The target was an actin-like ATPase domain-containing protein from Fusarium. Its site consisted mainly of β-strands bearing small and hydrophobic residues, bordered by loops with several charged side chains.

Target sequence: MAEDLVVGIDVGMTGTGVAYRRKGRAEVSYLRWGIDMKDPKTPTRLYYNVHHQPPKLVGWGMEVPDDSTEHLKLKEGFKLDFGAVDADQVEVKRMYRDFLTCLFRELSTQRFTPALLGGKQFEETRVLFLFSVPALWDPAVVHDFTQLIRESGFEKEGLRSVRVTMTEPQAVAAYEICVPNLDYKFKVSELKP

Starting sequence of the 63-residue minibinder: MEEVFRRFNEAFSEAGAKIDDGRSFLKIIYQIKLVVAVEDGADEEEIDRIIREGIAEFRKALS

Predicted complex (target, then binder):
Amino acid sequence: MAEDLVVGIDVGMTGTGVAYRRKGRAEVSYLRWGIDMKDPKTPTRLYYNVHHQPPKLVGWGMEVPDDSTEHLKLKEGFKLDFGAVDADQVEVKRMYRDFLTCLFRELSTQRFTPALLGGKQFEETRVLFLFSVPALWDPAVVHDFTQLIRESGFEKEGLRSVRVTMTEPQAVAAYEICVPNLDYKFKVSELKP
Amino acid sequence: MEEVFRRFNEAFSEAGAKIDDGRSFLKIIYQIKLVVAVEDGADEEEIDRIIREGIAEFRKALS
Repeated sequence: MAEDLVVGIDVGMTGTGVAYRRKGRAEVSYLRWGIDMKDPKTPTRLYYNVHHQPPKLVGWGMEVPDDSTEHLKLKEGFKLDFGAVDADQVEVKRMYRDFLTCLFRELSTQRFTPALLGGKQFEETRVLFLFSVPALWDPAVVHDFTQLIRESGFEKEGLRSVRVTMTEPQAVAAYEICVPNLDYKFKVSELKP
Repeated sequence: MEEVFRRFNEAFSEAGAKIDDGRSFLKIIYQIKLVVAVEDGADEEEIDRIIREGIAEFRKALS
């Protein structure tokens, strides 16, 4: 493989997971989170001080308490709002960008250090980032997500590339399955050894 | 590469991975394996084996 590191990121509705494979290693590993480093995911959460205009980001992921206060507001579940006609896309994109920026900063400064990379600095490491997206996102939503990833520091020409792992015809098949009175199965070629 | 991801995503969706849940993390793990296999010159049989392995793990996680 041409990359020094392949990183897979699943920004889920409630939790975000990060898996990786280093060049010359056989296995895919994943990051653990939390005080005791046992959690396979960090919460997909943000914490804003709404006394500021615009609201000021004051915490992300594991730093976010379960409750809002008068001035400190918990934001979660914003993946459902991404691309939704009834949600403020300026606000949703801001939240997504903030989360992705915090994630990149954590990965680049605290997690993919020389200790993990066999002495190599992250700034010298060739990385492919893979991001998963929901099967039902249309191309315009996928494009917007990809742009947020690029704005968050993941991509750097000549060193780090980003690939979003979904643009697929399964959106049509999933729609047909979900439409009432259609008991249609989308058949994929059989998988054989 | 794009065709391999399309095949995997179709098979994974057929197996029931239609929503963003805890099993979507398993999907990204197997997408890493597929990227590396393709770049290392894996043949069609090895790609199919990796996809089947991922589907089996996904189904095991459902139970």

All structures, and every gain, loss or lack of change described here, were computed rather than measured.

The starting binder had three helices and engaged the target chiefly through helix 2. There, binder Phe25, Ile28, Ile29, Ile32 and Val35 covered the strands, while Val36 and Asp40 reached the target's N-terminus. Binder Phe5 and Asn9, in helix 1, met the strand around target Thr165, and binder loop residue Asp20 formed a salt bridge with target Lys79. Each trial introduced mutations into the best binder so far, termed the parent sequence. Because mutations came in groups, their individual effects could only be inferred.

In trial 1, the outcome of E2D/A11S/V36S was a predicted destabilization of the complex. Binder Val36 had rested against target Met1 and Arg21, whereas in helix 1 Glu2 only grazed target Thr167 and Ala11 had no steady partner. The variant could not be placed reliably on the target. Loss of nonpolar packing at position 36 was a plausible cause.

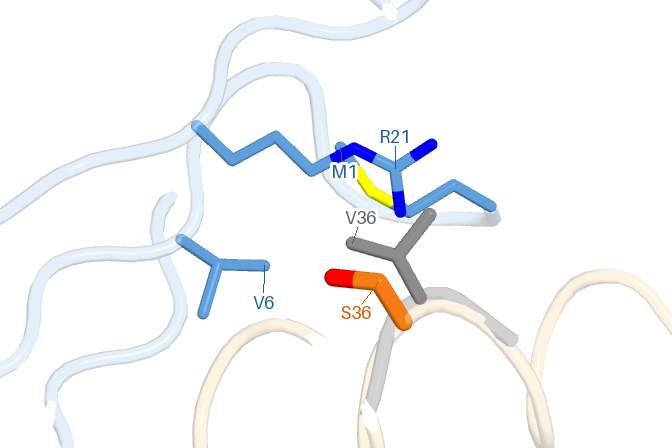
V36S beside target Met1, Val6 and Arg21, with the old side chain in gray, the new one in orange and target residues in blue. Each close-up shows one of several predicted models, with close polar atoms joined by dashes; some don't hold up in repeat predictions, and the text doesn't count them.

Trial 2 concerned F5Y/K27R/V36Y, which was predicted to worsen binding greatly. Binder Phe5, which had lain against target Arg163 and Thr165, acquired a hydroxyl, and Lys27, lightly touching target Val133 and Met166, kept its charge as arginine. No dependable binding mode emerged. A tyrosine ring at binder position 36 may have fitted poorly where the compact valine had been.

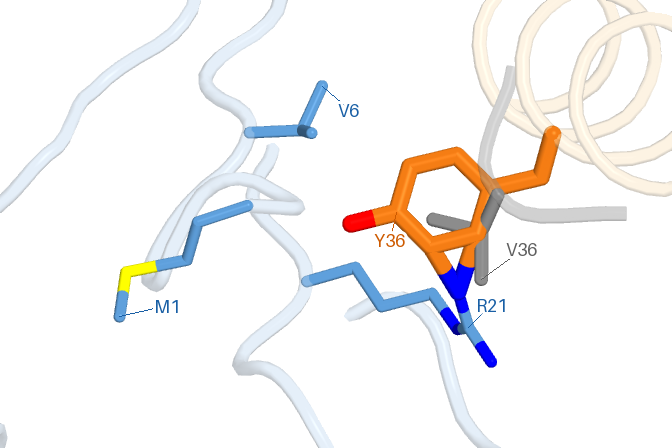
V36Y with target Met1, Val6 and Arg21.

Following A11V/V35A/E45D in trial 3, predicted binding was reduced. Of the three binder residues, only Val35 had made a steady contact, with target Leu130; Ala11 and the helix 3 residue Glu45 had none. Shortening the valine may have weakened that hydrophobic contact, although the variant's placement was too uncertain to confirm it.

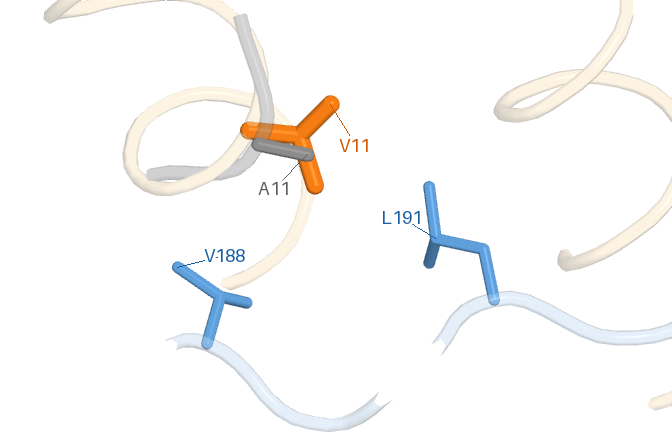
A11V, superimposed on the parent pose, with target Val188 and Leu191.

In trial 4, variant I32W/D40F gave a large loss of predicted affinity. Binder Ile32 had nestled among target Val6, Gly8, Ala19 and Val28, and binder Asp40 had hydrogen-bonded to the backbone of target Met1. Tryptophan was probably ill-shaped for the first site, and phenylalanine had no side-chain acceptor for the second. The bound orientation was left unresolved.

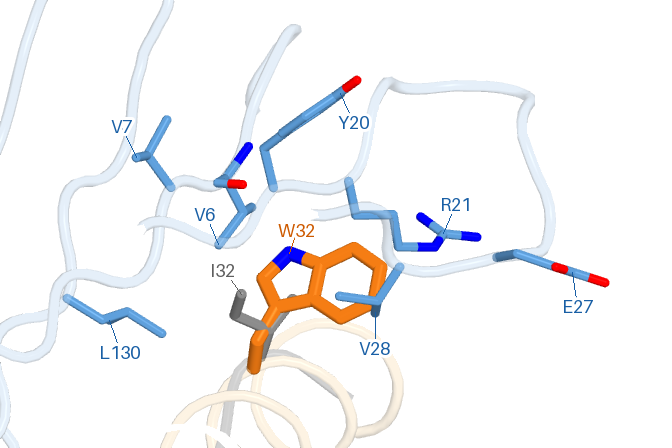
I32W, superimposed on the parent pose, with target Val6, Arg21, Val28 and Leu130.

The outcome of M1Y/S13Y in trial 5 was a less stable modelled complex. Binder Tyr1 packed and hydrogen-bonded with target Arg163, which methionine had only brushed, and Tyr13 gave a previously unengaged helix 1 position a contact with target Tyr175. However, the binder shifted, separating its Phe5 from target Thr165 and its Asn9 from target Met166, and breaking the bond from its Asp20 to the backbone of target Met13. The new contacts apparently did not compensate.

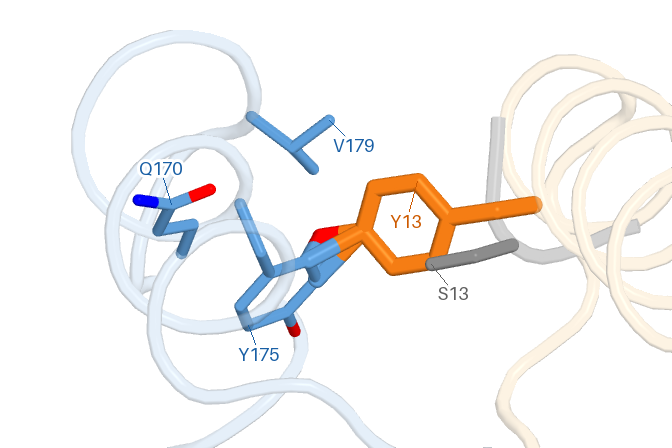
S13Y with target Gln170, Tyr175 and Val179.

Trial 6 introduced D20P/I32M, which was expected to impair binding severely. Proline removed the binder carboxylate that had engaged target Lys79 and the Met13 backbone, and it may also have constrained the loop. Methionine kept binder position 32 hydrophobic but replaced a branched side chain with a longer, flexible one. With no trustworthy pose, either mutation could have been responsible.

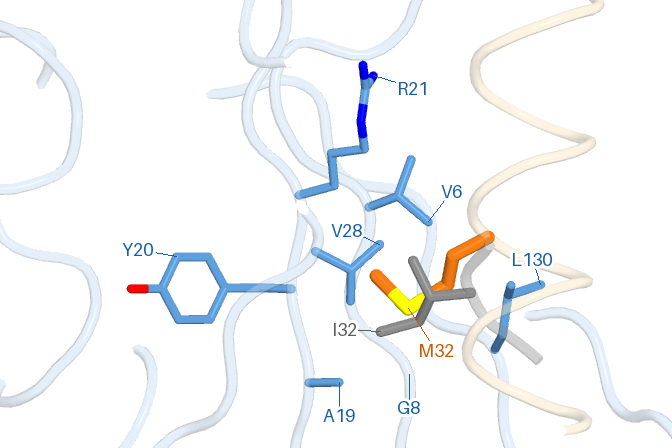
I32M among target Val6, Gly8, Ala19 and Val28.

Following D40G/R52L in trial 7, computed binding was weakened. Binder Leu52 in helix 3 reached target Lys192 and Pro193, where arginine had made no lasting contact, but Gly40 gave up the hydrogen bond to target Met1. As the binder moved, its own Met1 settled on target Arg163 and its Asp20 lost the salt bridge to target Lys79. The polar losses may have outweighed the added packing.

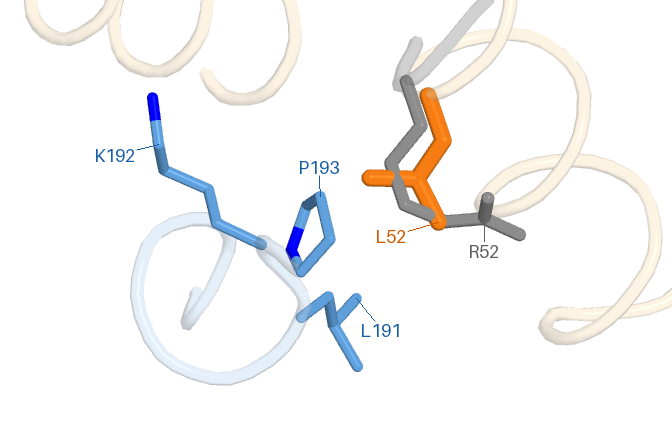
R52L with target Leu191, Lys192 and Pro193.

Variant F5Q/D40V, in trial 8, showed a steep loss of predicted affinity. It removed both the binder's aromatic ring beside target Arg163 and Thr165 and its hydrogen-bonding side chain at target Met1. Disturbing two separate parts of the interface could explain why no well-defined complex was obtained.

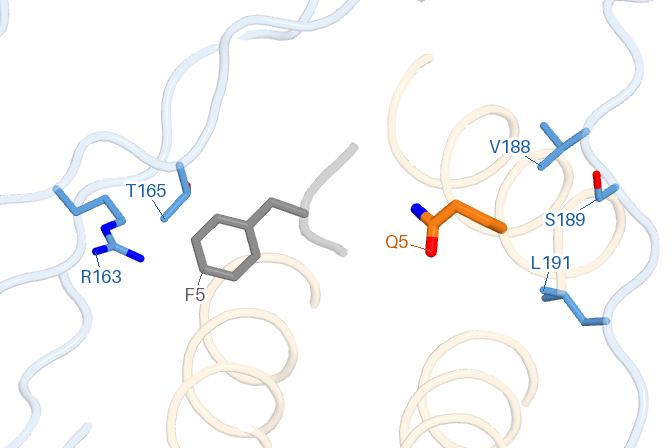
F5Q, superimposed on the parent pose, with target Arg163, Thr165 and Val188.

In trial 9, the outcome of I32T/I55R was a strong predicted destabilization. Threonine preserved branching at binder position 32 but was smaller and brought a hydroxyl to the nonpolar patch around target Val6 and Ala19. Binder Ile55, in helix 3, had no steady target contact, so arginine there might have acted through the binder's own fold. The variant had no reliable pose.

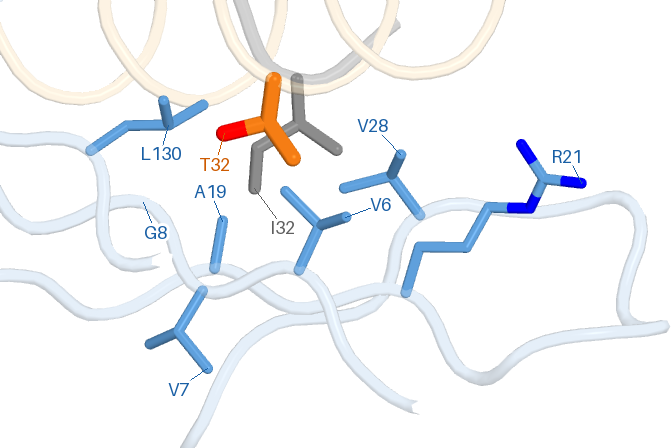
I32T among target Val6, Gly8, Ala19 and Val28.

Trial 10 concerned A17G/F25I, which was predicted to improve binding. Binder loop position 17 stayed clear of the target. Binder Phe25 had spread over target Gly17, Val18, Ala19, Tyr30 and Lys41, whereas Ile25 lay against target Tyr30 and Pro40. In the shifted pose, binder Ile28 gained packing on target Asp10 and Gly17, and binder Ser24 hydrogen-bonded to target Lys41. Binder Asp20 lost its salt bridge and hydrogen bond, and Asn9 its packing on target Met166. The smaller side chain at position 25 may have let helix 2 seat more favorably, perhaps helped by a more flexible loop. This variant became the parent sequence.

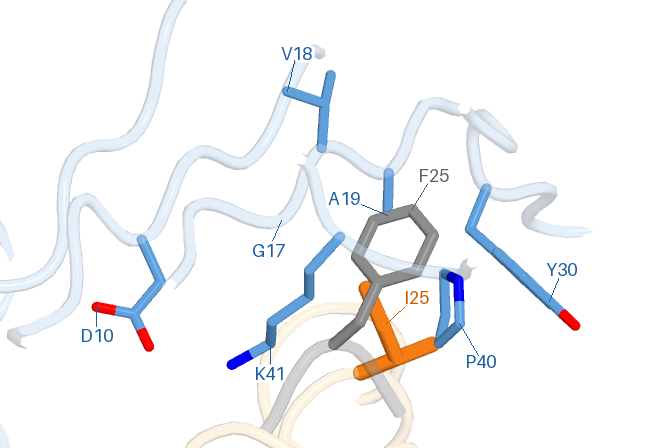
F25I with target Gly17, Ala19, Tyr30, Pro40 and Lys41.

Following S13L/I28E in trial 11, predicted binding was sharply reduced. Binder Ser13 had been unengaged, but Ile28 had covered target Gly8, Asp10, Gly17 and Ala19. Glutamate would put a negative charge on a largely nonpolar surface next to an aspartate, a likely reason that the variant could not be positioned with confidence.

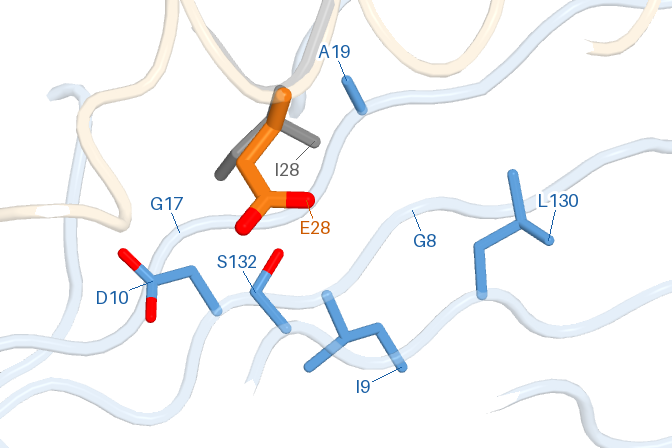
I28E, superimposed on the parent pose, with target Gly8, Asp10, Gly17 and Ala19.

In trial 12, variant F12Y/D20G was roughly at parity with the parent sequence in predicted affinity. Binder Tyr12 in helix 1 skimmed target Glu168, where phenylalanine had no steady contact, and Gly20 touched target Lys41 as lightly as aspartate had. A shift added a backbone hydrogen bond between binder Asp21 and target Lys41. Having already lost its salt bridge, binder Asp20 seemed to contribute little. The mutations were not retained.

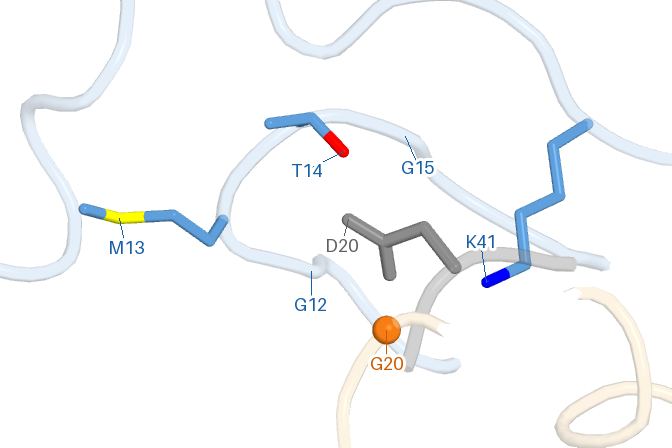
D20G with target Gly12, Met13 and Lys41.

The outcome of F5L/G22K/K33Q in trial 13 was a predicted stabilization of the complex. In helix 2, binder Gln33 kept lysine's packing on target Val28 and added hydrogen bonds to target Arg21 and the Ala26 backbone. A neutral amide plausibly suited the neighborhood of an arginine better than a positive charge did. Binder Leu5 touched target Thr165 more lightly than phenylalanine had, and position 22 remained unengaged. The pose shifted, bringing binder Lys27 onto target Thr167, while binder Glu39 left target Met1 and Arg163 for the vicinity of target Glu3. All three mutations were carried forward.

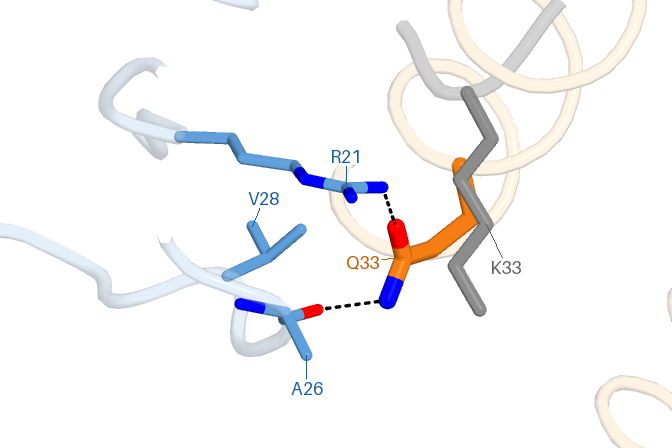
K33Q with target Arg21, Ala26 and Val28.

Trial 14 introduced E14D/V35I/E39Y, which was computed to worsen binding markedly. Binder position 14 stayed out of contact, Ile35 still met target Leu130, and Tyr39 traded a like-charge approach to target Glu3 for packing on target Met1. These local changes did not explain the result. Binder Gln33, however, lost its hydrogen bonds to target Arg21 and Ala26, suggesting an indirect cost.

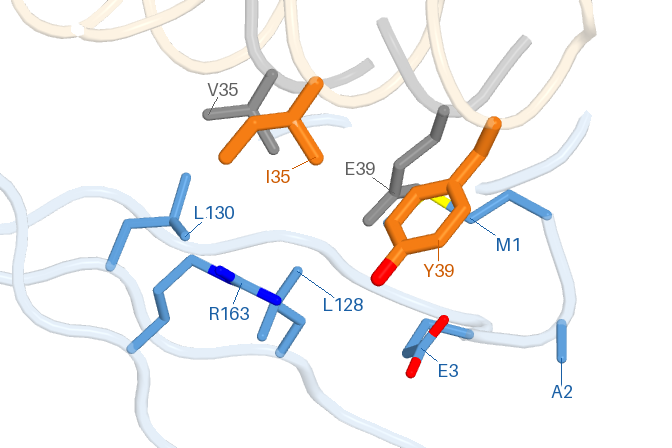
E39Y and V35I with target Met1, Glu3, Leu128 and Leu130.

Following I29F/Q31I/V36W in trial 15, modelled binding was greatly diminished. Binder Ile29 had lain on target Val28, and binder Gln31 had hydrogen-bonded to target Ser132, a bond that isoleucine could not make. Large rings at binder positions 29 and 36 may also have crowded helix 2 off the strands, though no dependable structure was available to show this.

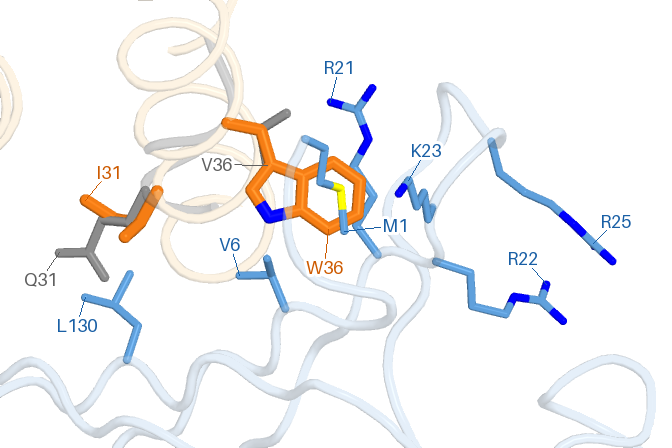
V36W and Q31I, superimposed on the parent pose, with target Met1, Val6, Arg21 and Leu130.

Variant I25V/V35I/V36A, in trial 16, gave a large predicted affinity loss. It trimmed the binder side chains facing target Tyr30 (position 25) and target Met1 and Arg21 (position 36), and enlarged the one facing target Leu130. The binding mode became uncertain although every replacement was nonpolar, suggesting that side-chain size mattered along this helix.

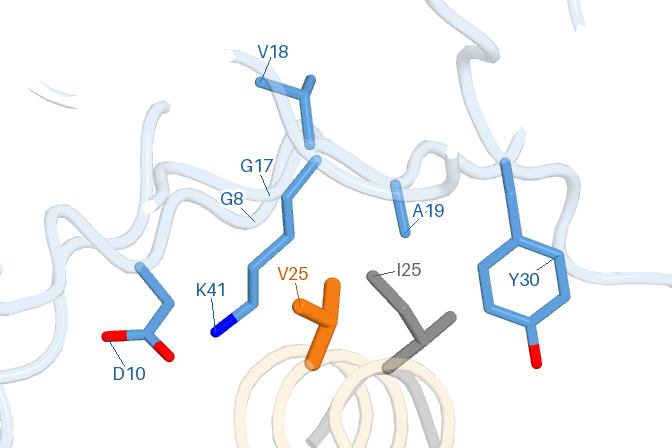
I25V with target Gly17, Ala19, Tyr30 and Lys41.

In trial 17, the outcome of L5F/D21R/D40N was a less stable predicted complex. Binder Phe5 regained packing on target Thr165, and Asn40 preserved the bond to the target Met1 backbone. At the start of helix 2, Asp21 had packed against target Pro40 and Lys41 and formed a salt bridge with the lysine. Binder Arg21 instead paired with target Asp39 and bonded to the Lys41 backbone in a shifted pose. The original charge pair may have been the more favorable one.

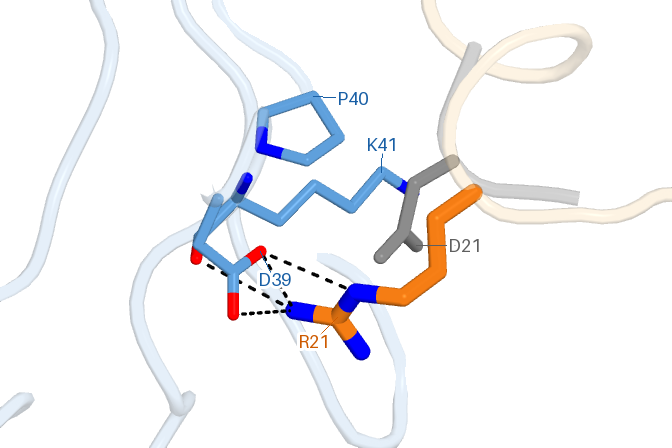
D21R with target Asp39, Pro40 and Lys41.

Trial 18 concerned I19D/F58L, which was predicted to strengthen binding. Binder loop position 19 went from no steady contact to a glancing one with target Glu176, and position 58 in helix 3 remained off the interface. Binder Met1 gained packing on target Arg163, while binder Lys27 left target Thr167. These contacts did not readily explain the improvement. Both mutations were kept.

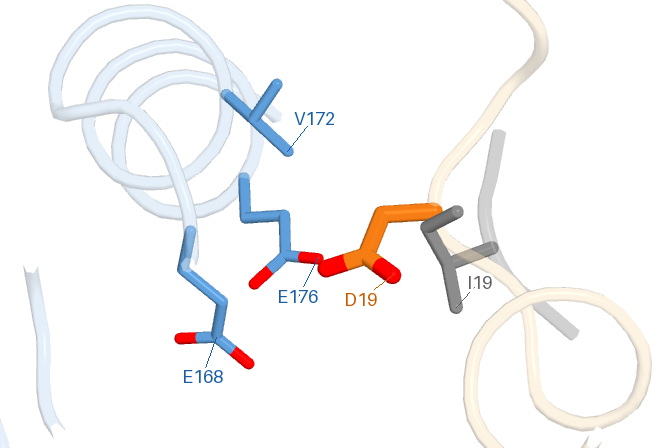
I19D with target Glu168, Val172 and Glu176.

The best design overall combined F5L/A17G/I19D/G22K/F25I/K33Q/F58L. It was predicted to bind far better than the starting design, and its interface was modelled with confidence.

Final sequence: MEEVLRRFNEAFSEAGGKDDDKRSILKIIYQIQLVVAVEDGADEEEIDRIIREGIAELRKALS

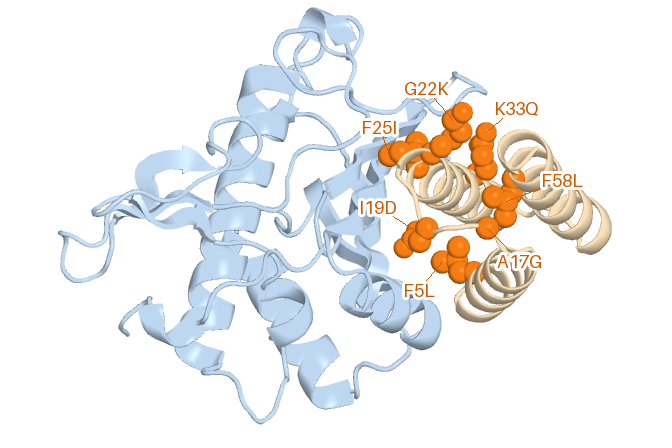
The final complex, with the target in pale blue, the binder in pale orange and side chains that differ from the start as orange spheres.

For this target, the predictions favored a helix presenting branched aliphatic side chains to the strands. Binder Ile28 and Ile32 formed the center, over target Gly8 and Ala19, flanked by Ile25 on target Tyr30, Ile29 on target Val28, and Val36 on target Met1 and Arg21. Around this strip they favored matched polar groups on the binder: Asp21 for target Lys41, Ser24 for target Asp10 and Lys41, Gln31 for target Ser132, Gln33 for target Arg21 and Ala26, and Asp40 for the target Met1 backbone. Helix 1 added support, with Glu2 paired to target Arg163 and Asn9 bonded to the target Met166 backbone.

The predictions disfavored variants with a negative charge at binder position 28, a positive charge at position 21, or any tested replacement of Ile32, Val35, Val36 or Asp40, although none of these mutations was examined alone. New peripheral contacts were also of no predicted benefit in the variants that gained them with tyrosine or with Leu52 while losing established hydrogen bonds.